# Substitutions in a minibinder against deaminated glutathione amidase

The target was deaminated glutathione amidase from Actinomycetes.

Target sequence: MSLPVAVAQFAAGLDKQENLKFVSEGIKAAADRGARLVVTPEFGMYHDPAKESEDTSYPEPLDGPWLSSVREVVRDAGVHAVVGFAERLPEESRAANTVVAIAPDGSFSALYRKVHLYDAFGYRESDTVVPAEITDPATFELDGFTFGIQTCYDIRFPESSRRLVDGGADALLVPAAWAAGPVKEEHWLTLLKARAIENTSYLLAAGQTGPHCTGQSVILDPMGVVLAGAGEAPGTAVADLDPARIQSVRGRNPALENRRFRVVPT

Starting binder: GRRERRRAYEARLAYLWALQYYYWYKYLEYAGKLDPYEPYEATPEEKKIAKEYFRKWYAAMKEYYKVLREMRASQ

Predicted structure:
């Protein structure tokens, strides 16, 4: 009845093969612990937190060798995996910040290209990434749950999470490379809890680790209770999702039914 | 024994974790990024120093993962 799920965290760097090992280890560790789904961080293929490399060749298409290797790992492990990478787009010099959900058979069950780029706090993601068009919510189903994907900076926008729930999600997925800092770590946890609570939904957040990112990957229930957390260091956390918990919480607090506003794109 | 070997790995990991933070914040210092609200353009000399600390951070990060894998394989 319950669905075991995991979040994995690590710090990706400039070497795609080392990063493939990090992603593969996270997927395998989750599978070894009985998880049916594992969420891994934003930019799992390649991450230059300092913008020190002048390499602009690292983006890969959806059928590129790095993601193809991840798909093989997913098939071998027999778990659903959510993975982030810099996607090469036709006729575009900048990458998409892309997250894919990969079913146990290796097929893509969902794809999300980041809508809200992190152009804030002295950083400009739009220098290397193009913002995605707003399309239908990126969702997929597993064992009676509907999962919705959003990425990192998206959680600063409540309408991003709400749109996923309006699209049928009862669990929110947040791959991230959330920048470190005392206030920023506090924002990470506060916003994640807010999104779970206000949408009466489970939430799985997988962030990159320090020193440049916060870690603190977490699994939250529909009341914002922390079910599991990965702490600061590379590792995994596992918890069970319970459909009866969603029904109980929404029965006692039908907040979604009580809404008097709706959200529309600009 | 096994317990003592595991504690040695854990001590090494804790050291490498702290070393990553040291090198990362030294990188930010020389890159003119330590205060995210008042960044400045680093001089060519400062940029050279910053790149050295970035390389040290990345080497420490790779060593951390190497040690972590060794510890897990020895369980």
């Amino acid at each position: 009845m319950s669905l075991p799920v995991a979040v994995a965290q690590f710090a990706a760097g400039l070497d795609k093969q080392e990063n493939l090992k990090f992603v593969s280890e996270g997927i395998k560790a989750a599978a070894d612990r009985g998880a049916r789904l594992v969420v891994t961080p934003e930019f799992g293929m390649y991450h230059d937190p300092a913008k020190e490399s002048e390499d602009t060749s690292y983006p890969e298409p959806l059928d590129g060798p790095w993601l193809s290797s991840v798909r093989e790992v997913v098939r071998d492990a027999g778990v659903h995996a959510v993975v982030g990478f810099a996607e090469r787009l036709p006729e575009e010099s900048r990458a998409a910040n892309t997250v894919v959900a990969i079913a146990p058979d290796g097929s893509f069950s969902a794809l999300y290209r980041k809508v809200h780029l992190y152009d804030a706090f002295g950083y400009r993601e739009s220098d290397t990434v193009v913002p995605a068009e707003i399309t239908d919510p990126a969702t997929f189903e597993l064992d009676g749950f509907t999962f919705g994907i959003q990425t990192c900076y998206d959680i600063r926008f409540p309408e991003s999470s709400r749109r996923l729930v309006d699209g049928g999600a009862d669990a929110l997925l947040v791959p991230a490379a959330w920048a470190a800092g005392p206030v920023k770590e506090e924002h990470w946890l506060t916003l994640l809890k807010a999104r779970a609570i206000e949408n009466t939904s489970y939430l799985l957040a997988a962030g990159q680790t320090g020193p440049h990112c916060t870690g603190q990957s977490v699994i939250l229930d529909p009341m914002g209770v922390v079910l599991a957390g990965a702490g600061e260091a590379p590792g995994t956390a596992v918890a069970d999702l319970d459909p009866a918990r969603i029904q109980s919480v929404r029965g006692r607090n039908p907040a979604l039914e009580n809404r008097r506003f709706r959200v529309v794109p600009t | 024994g096994r317990r003592e070997r595991r504690r040695a790995y854990e001590a090494r990991l804790a050291y490498l974790w702290a070393l990553q933070y040291y090198y990362w914040y030294k990188y930010l210092e020389y890159a003119g990024k330590l205060d995210p609200y008042e960044p400045y353009e680093a001089t060519p000399e400062e940029k050279k120093i910053a790149k050295e600390y970035f390389r040290k951070w990345y080497a420490a990060m790779k060593e951390y993962y190497k040690v972590l894998r060794e510890m897990r394989a020895s369980q």

All structures and binding effects described here were computed rather than measured, and they may be mistaken.

## The binder's loop and second helix

Step 1, p.Pro36Glu/p.Tyr65Asn, outperformed the starting design in silico. In the binder's loop, Glu36 formed a salt bridge with target Lys184, where proline had made no stable contact. On helix 2, Asn65 still lay against target Phe22 but gave up the tyrosine's packing on Pro234 and its hydrogen bond to the Ala11 backbone. The new charge pair plausibly helped, although neither substitution was tested alone. This variant became the template, the best design so far and the basis for further substitutions.

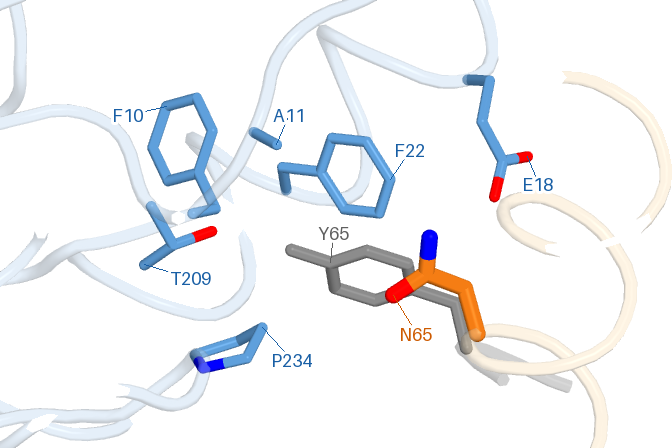
The p.Tyr65Asn site is shown near target Ala11, Phe22 and Pro234, with the old side chain gray, the new one orange and target residues blue. These views use one predicted model apiece and draw its polar contacts as dashes; the description keeps to bonds found in a majority of the models.

Step 2, p.Tyr64Leu/p.Arg72Glu, scored far below the template and could not be placed reliably on the target. On helix 2, Tyr64 had packed against target Pro234, which Arg72 only grazed. Aromatic rings stack well on proline, so the lost tyrosine was a likely cause, though the charge reversal could have contributed.

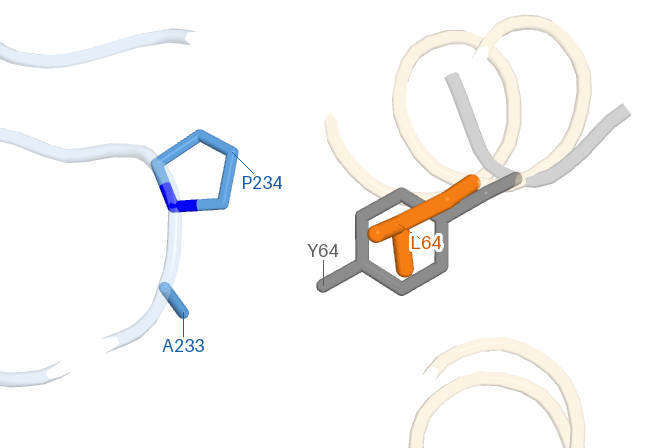
The p.Tyr64Leu site is shown beside target Ala233 and Pro234.

With p.Trp57Gln in step 3, the modelled interaction became stronger. Like the tryptophan, this helix 2 glutamine packed against target Pro211 and His212, but it also hydrogen-bonded to His212. A polar partner for the histidine apparently outweighed the loss of bulk and of a contact between binder Trp24 and target Pro49. The substitution joined the template.

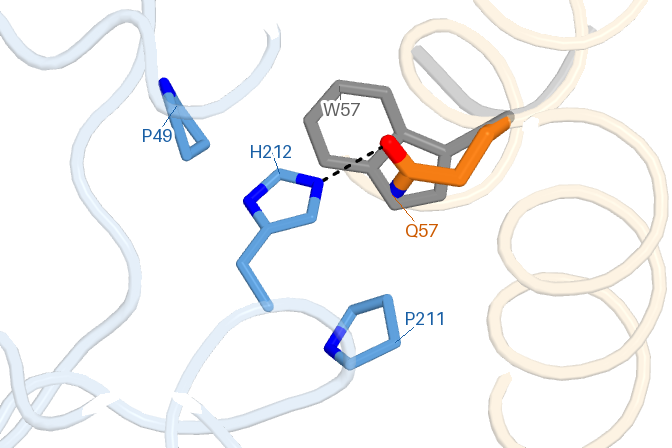
The p.Trp57Gln site is shown with target Pro49, Pro211 and His212.

In step 4, p.Glu36Asp/p.Tyr64Lys underperformed severely in silico, leaving no dependable binding geometry. Binder Glu36 had rested on target Phe121 while pairing with Lys184, and the shorter aspartate may have lacked the reach. Lysine also removed the ring facing target Pro234, so either change could have been responsible.

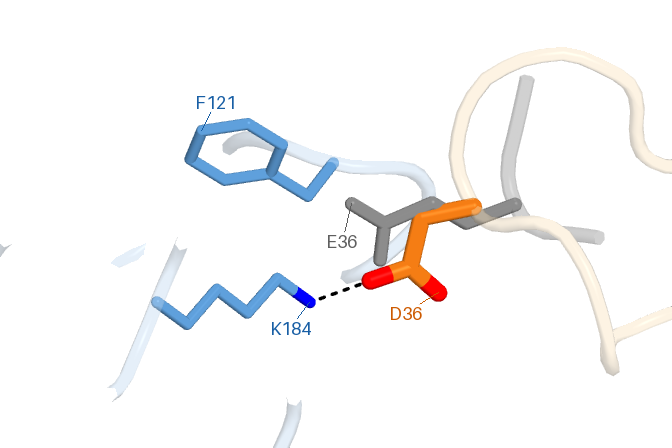
The p.Glu36Asp site is shown with target Phe121 and Lys184.

Step 5, p.Tyr58Gln, scored level with the template and was not retained. On helix 2, the tyrosine had packed against target Gly13 and Leu14 and hydrogen-bonded to the Leu14 backbone, whereas glutamine only brushed these residues and His212. Binder Phe54 lost contact with Leu14, but it and Trp24 picked up target Pro49, which may have compensated.

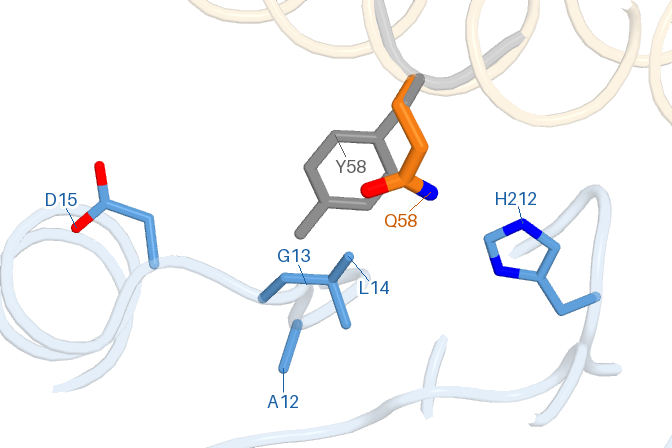
The p.Tyr58Gln site is shown near target Gly13, Leu14 and His212.

The modelled interaction grew far weaker with p.Tyr37Phe/p.Tyr64Ile in step 6, and the binder's placement became uncertain. Loop residue Tyr37 had made only a glancing contact with target Phe121 and lost just a hydroxyl. Replacing the flat ring at binder position 64 with a branched aliphatic group looked the more disruptive change.

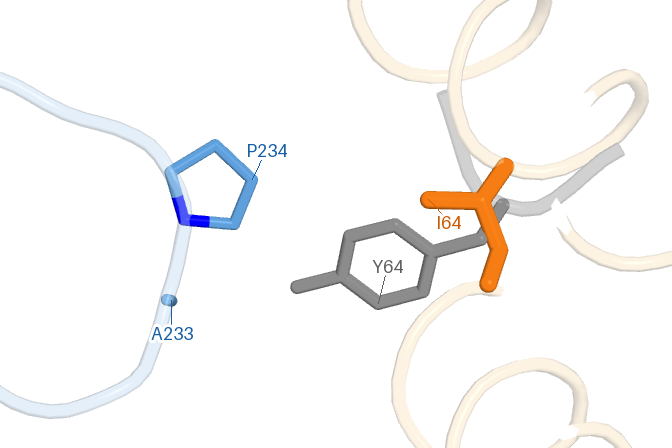
The p.Tyr64Ile site is shown beside target Ala233 and Pro234.

Step 7, p.Met61Ser, made no appreciable difference in silico, and the template stood. This helix 2 methionine had packed on target His212, while the small serine scarcely reached Pro211. The methionine's contact therefore seemed dispensable.

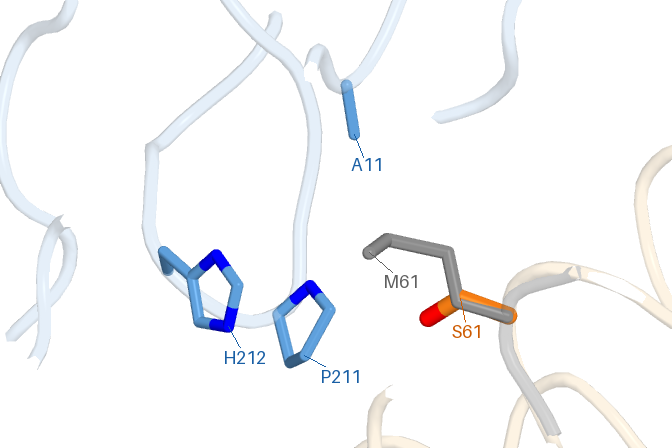
The p.Met61Ser site is shown with target Ala11, Pro211 and His212.

## The first helix and the target's Phe22 patch

For step 8, p.Tyr21Lys/p.Tyr27Ile scored far below the template, with no credible model of the complex. Both tyrosines belonged to binder helix 1. Tyr21 had packed on target Pro211, and Tyr27 had both packed against and hydrogen-bonded to Ala50 (through its backbone) and Glu52. Lysine offered no ring and isoleucine no hydrogen-bonding group, but the two effects could not be separated.

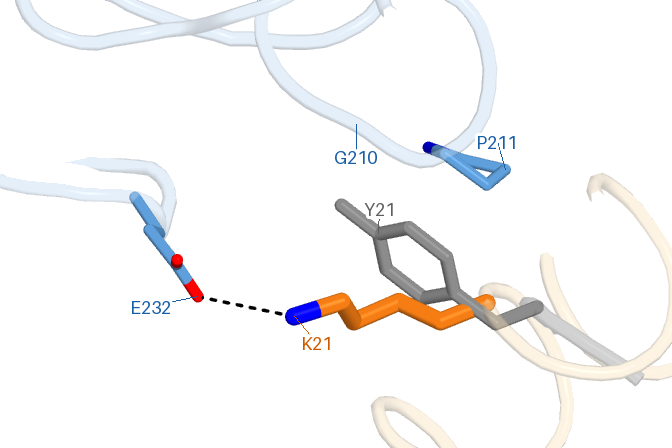
The p.Tyr21Lys site is shown near target Gly210, Pro211 and Glu232.

Step 9, p.Tyr64His/p.Asn65Leu/p.Arg69His, underperformed the template by a wide margin in silico. On helix 2, His64 only skimmed target Ala233 and Pro234, although Leu65 packed on both Phe22 and Pro234. His69 made a hydrogen bond to target Glu25 in place of the arginine's salt bridges to Glu18 and Glu25. Elsewhere, binder Tyr58 left target Leu14, and new polar contacts, including a salt bridge from binder Lys62 to target Glu18, did not offset the losses. Once again, a large drop coincided with removal of Tyr64.

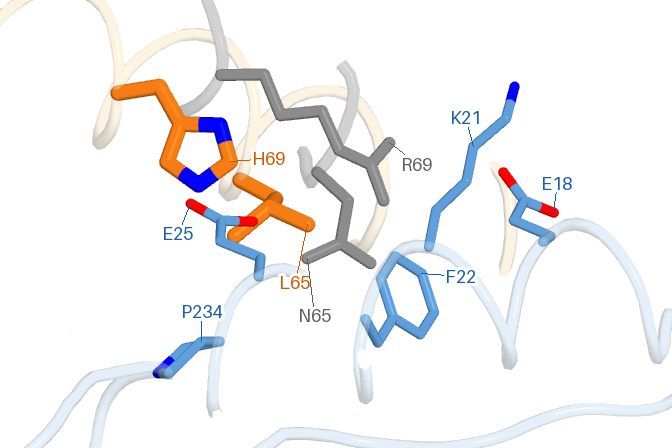
The p.Arg69His and p.Asn65Leu sites are shown with target Glu18, Phe22, Glu25 and Pro234.

The modelled interaction was essentially unchanged by p.Glu29Lys in step 10, which was not kept. Neither side chain at this helix 1 position made lasting contact with the target, probably explaining why a charge reversal was tolerated. Binder Lys33 gained a hydrogen bond to the target's Ala50 backbone without evident benefit.

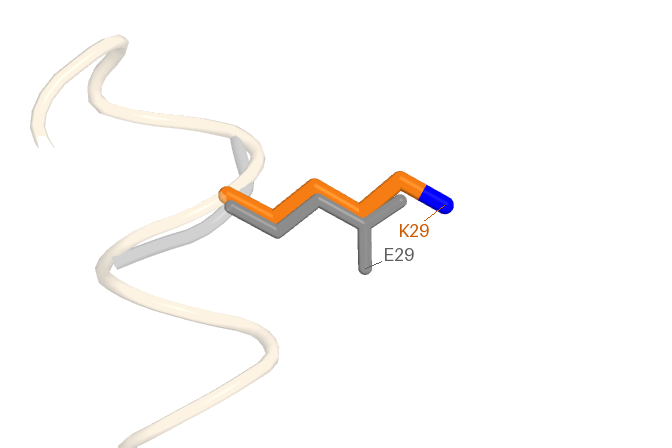
The p.Glu29Lys site is shown, with no target residue close enough to be drawn.

In step 11, p.Arg69Tyr matched the template in silico and was set aside. Tyrosine kept the binder's packing on target Phe22 and Glu25 but lost the Lys21 contact and the salt bridges. Exposed charge pairs often contribute little because they compete with water, and their loss alone now seemed unlikely to account for step 9.

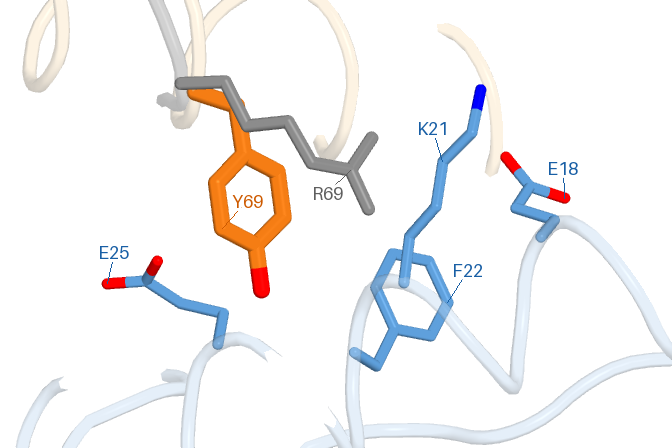
The p.Arg69Tyr site is shown with target Glu18, Lys21, Phe22 and Glu25.

## Contacts with the target's loops

Step 12, p.Phe54Arg/p.Leu68Tyr, left the modelled interaction far weaker and the binding mode unresolved. On helix 2, Phe54 had packed on target Leu14, Ala50 and Glu52, and Leu68 on Pro234. Arginine put a charge into a partly nonpolar contact, while tyrosine added bulk, and this step could not distinguish the two.

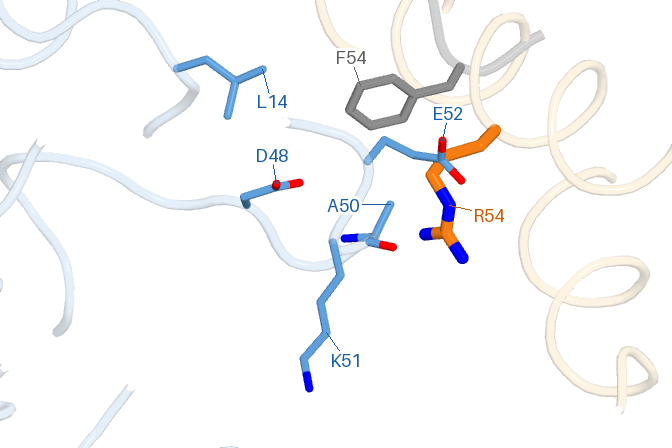
The p.Phe54Arg variant is laid onto the earlier design's pose, near target Leu14, Asp48, Ala50 and Glu52.

Tested alone in step 13, p.Tyr37Phe scored about the same as the template, which stayed in place. Either ring made only light contact with target Phe121, so the hydroxyl appeared unnecessary. This pointed to p.Tyr64Ile as the source of the drop in step 6.

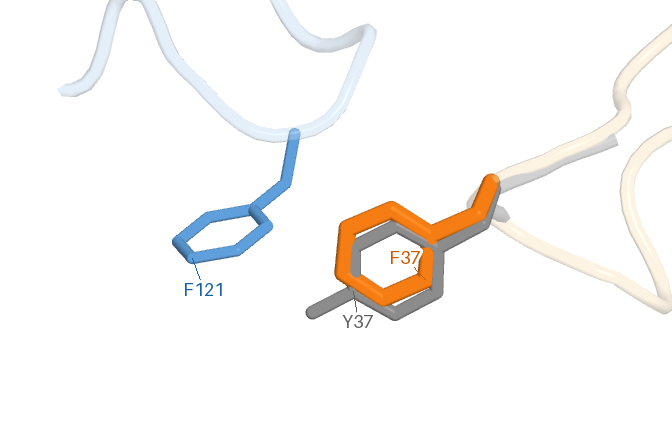
The p.Tyr37Phe site is shown beside target Phe121.

Step 14, p.Trp17His/p.Met61Thr, scored below the template. On helix 1, Trp17 had covered target Glu232 and Ala233, whereas the smaller histidine hardly reached Glu232. Thr61 exchanged packing on target His212 for a faint contact with Pro211, and binder Arg69 lost its salt bridge to target Glu18. Because serine had been tolerated at position 61, the lost tryptophan was the likelier cause.

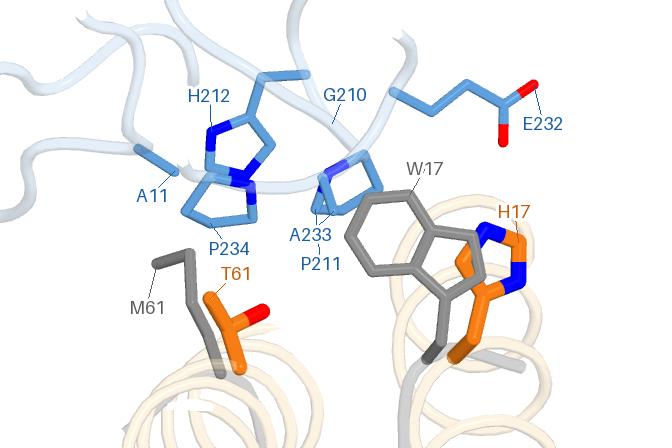
The p.Trp17His and p.Met61Thr sites are shown with target Pro211, His212, Glu232 and Ala233.

With p.Leu68Tyr/p.Arg69Met in step 15, the modelled interaction held steady, and neither substitution was adopted. Tyr68 packed on target Phe22 as well as Pro234, and Met69 preserved packing on Lys21, Phe22 and Glu25 without the salt bridges. Binder Met61 gained contacts with target Ala11 through Gly13, while binder Arg72 lost a hydrogen bond to the Pro234 backbone. The tolerance of Tyr68 here shifted suspicion for step 12 toward Arg54.

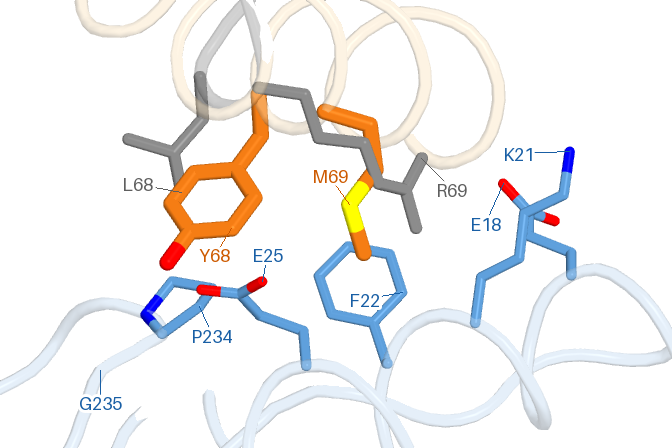
The p.Arg69Met and p.Leu68Tyr sites are shown with target Lys21, Phe22, Glu25 and Pro234.

Step 16, p.Phe54Val, performed on a par with the template in silico and was not carried forward. Valine retained only the contact with target Glu52. Binder Trp24 regained target Pro49, while binder Tyr58 lost Gly13. A smaller nonpolar residue was thus acceptable, suggesting that step 12 reflected the arrival of arginine more than the loss of a ring.

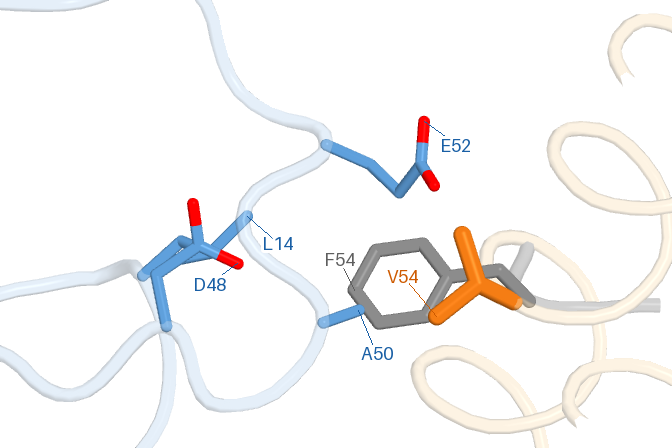
The p.Phe54Val site is shown with target Leu14, Ala50 and Glu52.

In step 17, p.Phe54Trp/p.Tyr58Gln/p.Met61Ser outperformed the template in silico and replaced it. Trp54 left target Leu14 and spread across Pro49, Ala50, Glu52 and His212. Gln58 merely brushed Leu14, and Ser61 made no stable contact. Binder Trp24 gained target Pro49 and binder Lys33 bonded to the Ala50 backbone, while Gln57 stopped packing on His212 but kept its hydrogen bond. Since Gln58 and Ser61 had each been neutral, the broad indole ring probably drove the gain, although it was never tested alone and may have needed its smaller neighbours.

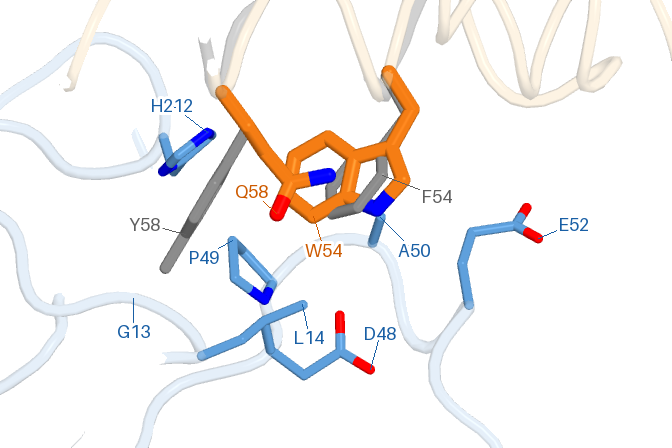
The p.Phe54Trp and p.Tyr58Gln sites are shown with target Leu14, Pro49, Ala50, Glu52 and His212.

## What the target wants from a binder

The best design came from step 17 and carried p.Pro36Glu/p.Phe54Trp/p.Trp57Gln/p.Tyr58Gln/p.Met61Ser/p.Tyr65Asn. It scored far above the starting binder, and its interface was predicted with confidence.

Final binder: GRRERRRAYEARLAYLWALQYYYWYKYLEYAGKLDEYEPYEATPEEKKIAKEYWRKQQAASKEYNKVLREMRASQ

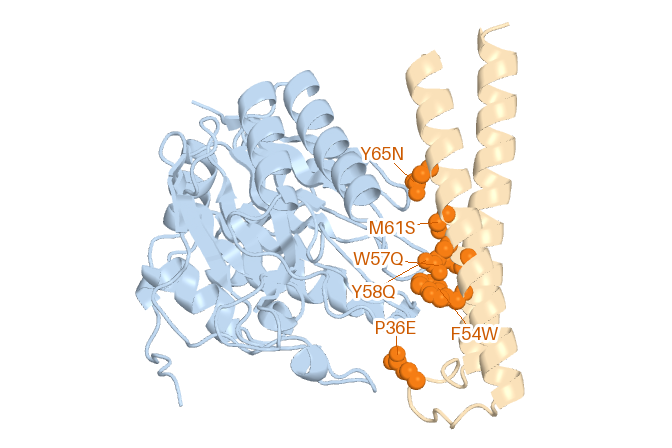
The final complex is shown with the target pale blue, the binder pale orange and the side chains that differ from the start as orange spheres.

The predictions favored large aromatic side chains against the target's proline-bearing loops. Binder Tyr64 on target Pro234 had the most support, since every variant lacking it fell sharply, though each also carried other substitutions. Binder Trp17 covered target Glu232 and Ala233, Tyr21 lay on Pro211, and Tyr27 engaged Ala50 and Glu52. Binder Trp54 and the never-varied Trp24 both spanned target Pro49, Ala50 and His212.

Polar residues were favored where they met a partner: binder Gln57 with target His212 and, less certainly, binder Glu36 with target Lys184. Binder positions 29, 37, 58, 61, 68 and 69 tolerated change, and position 69 needed no charge, perhaps only enough length to pack near target Phe22. The predictions argued against replacing Tyr64 and, more tentatively, against shrinking Trp17, removing Tyr21 and Tyr27 together, or placing arginine at position 54.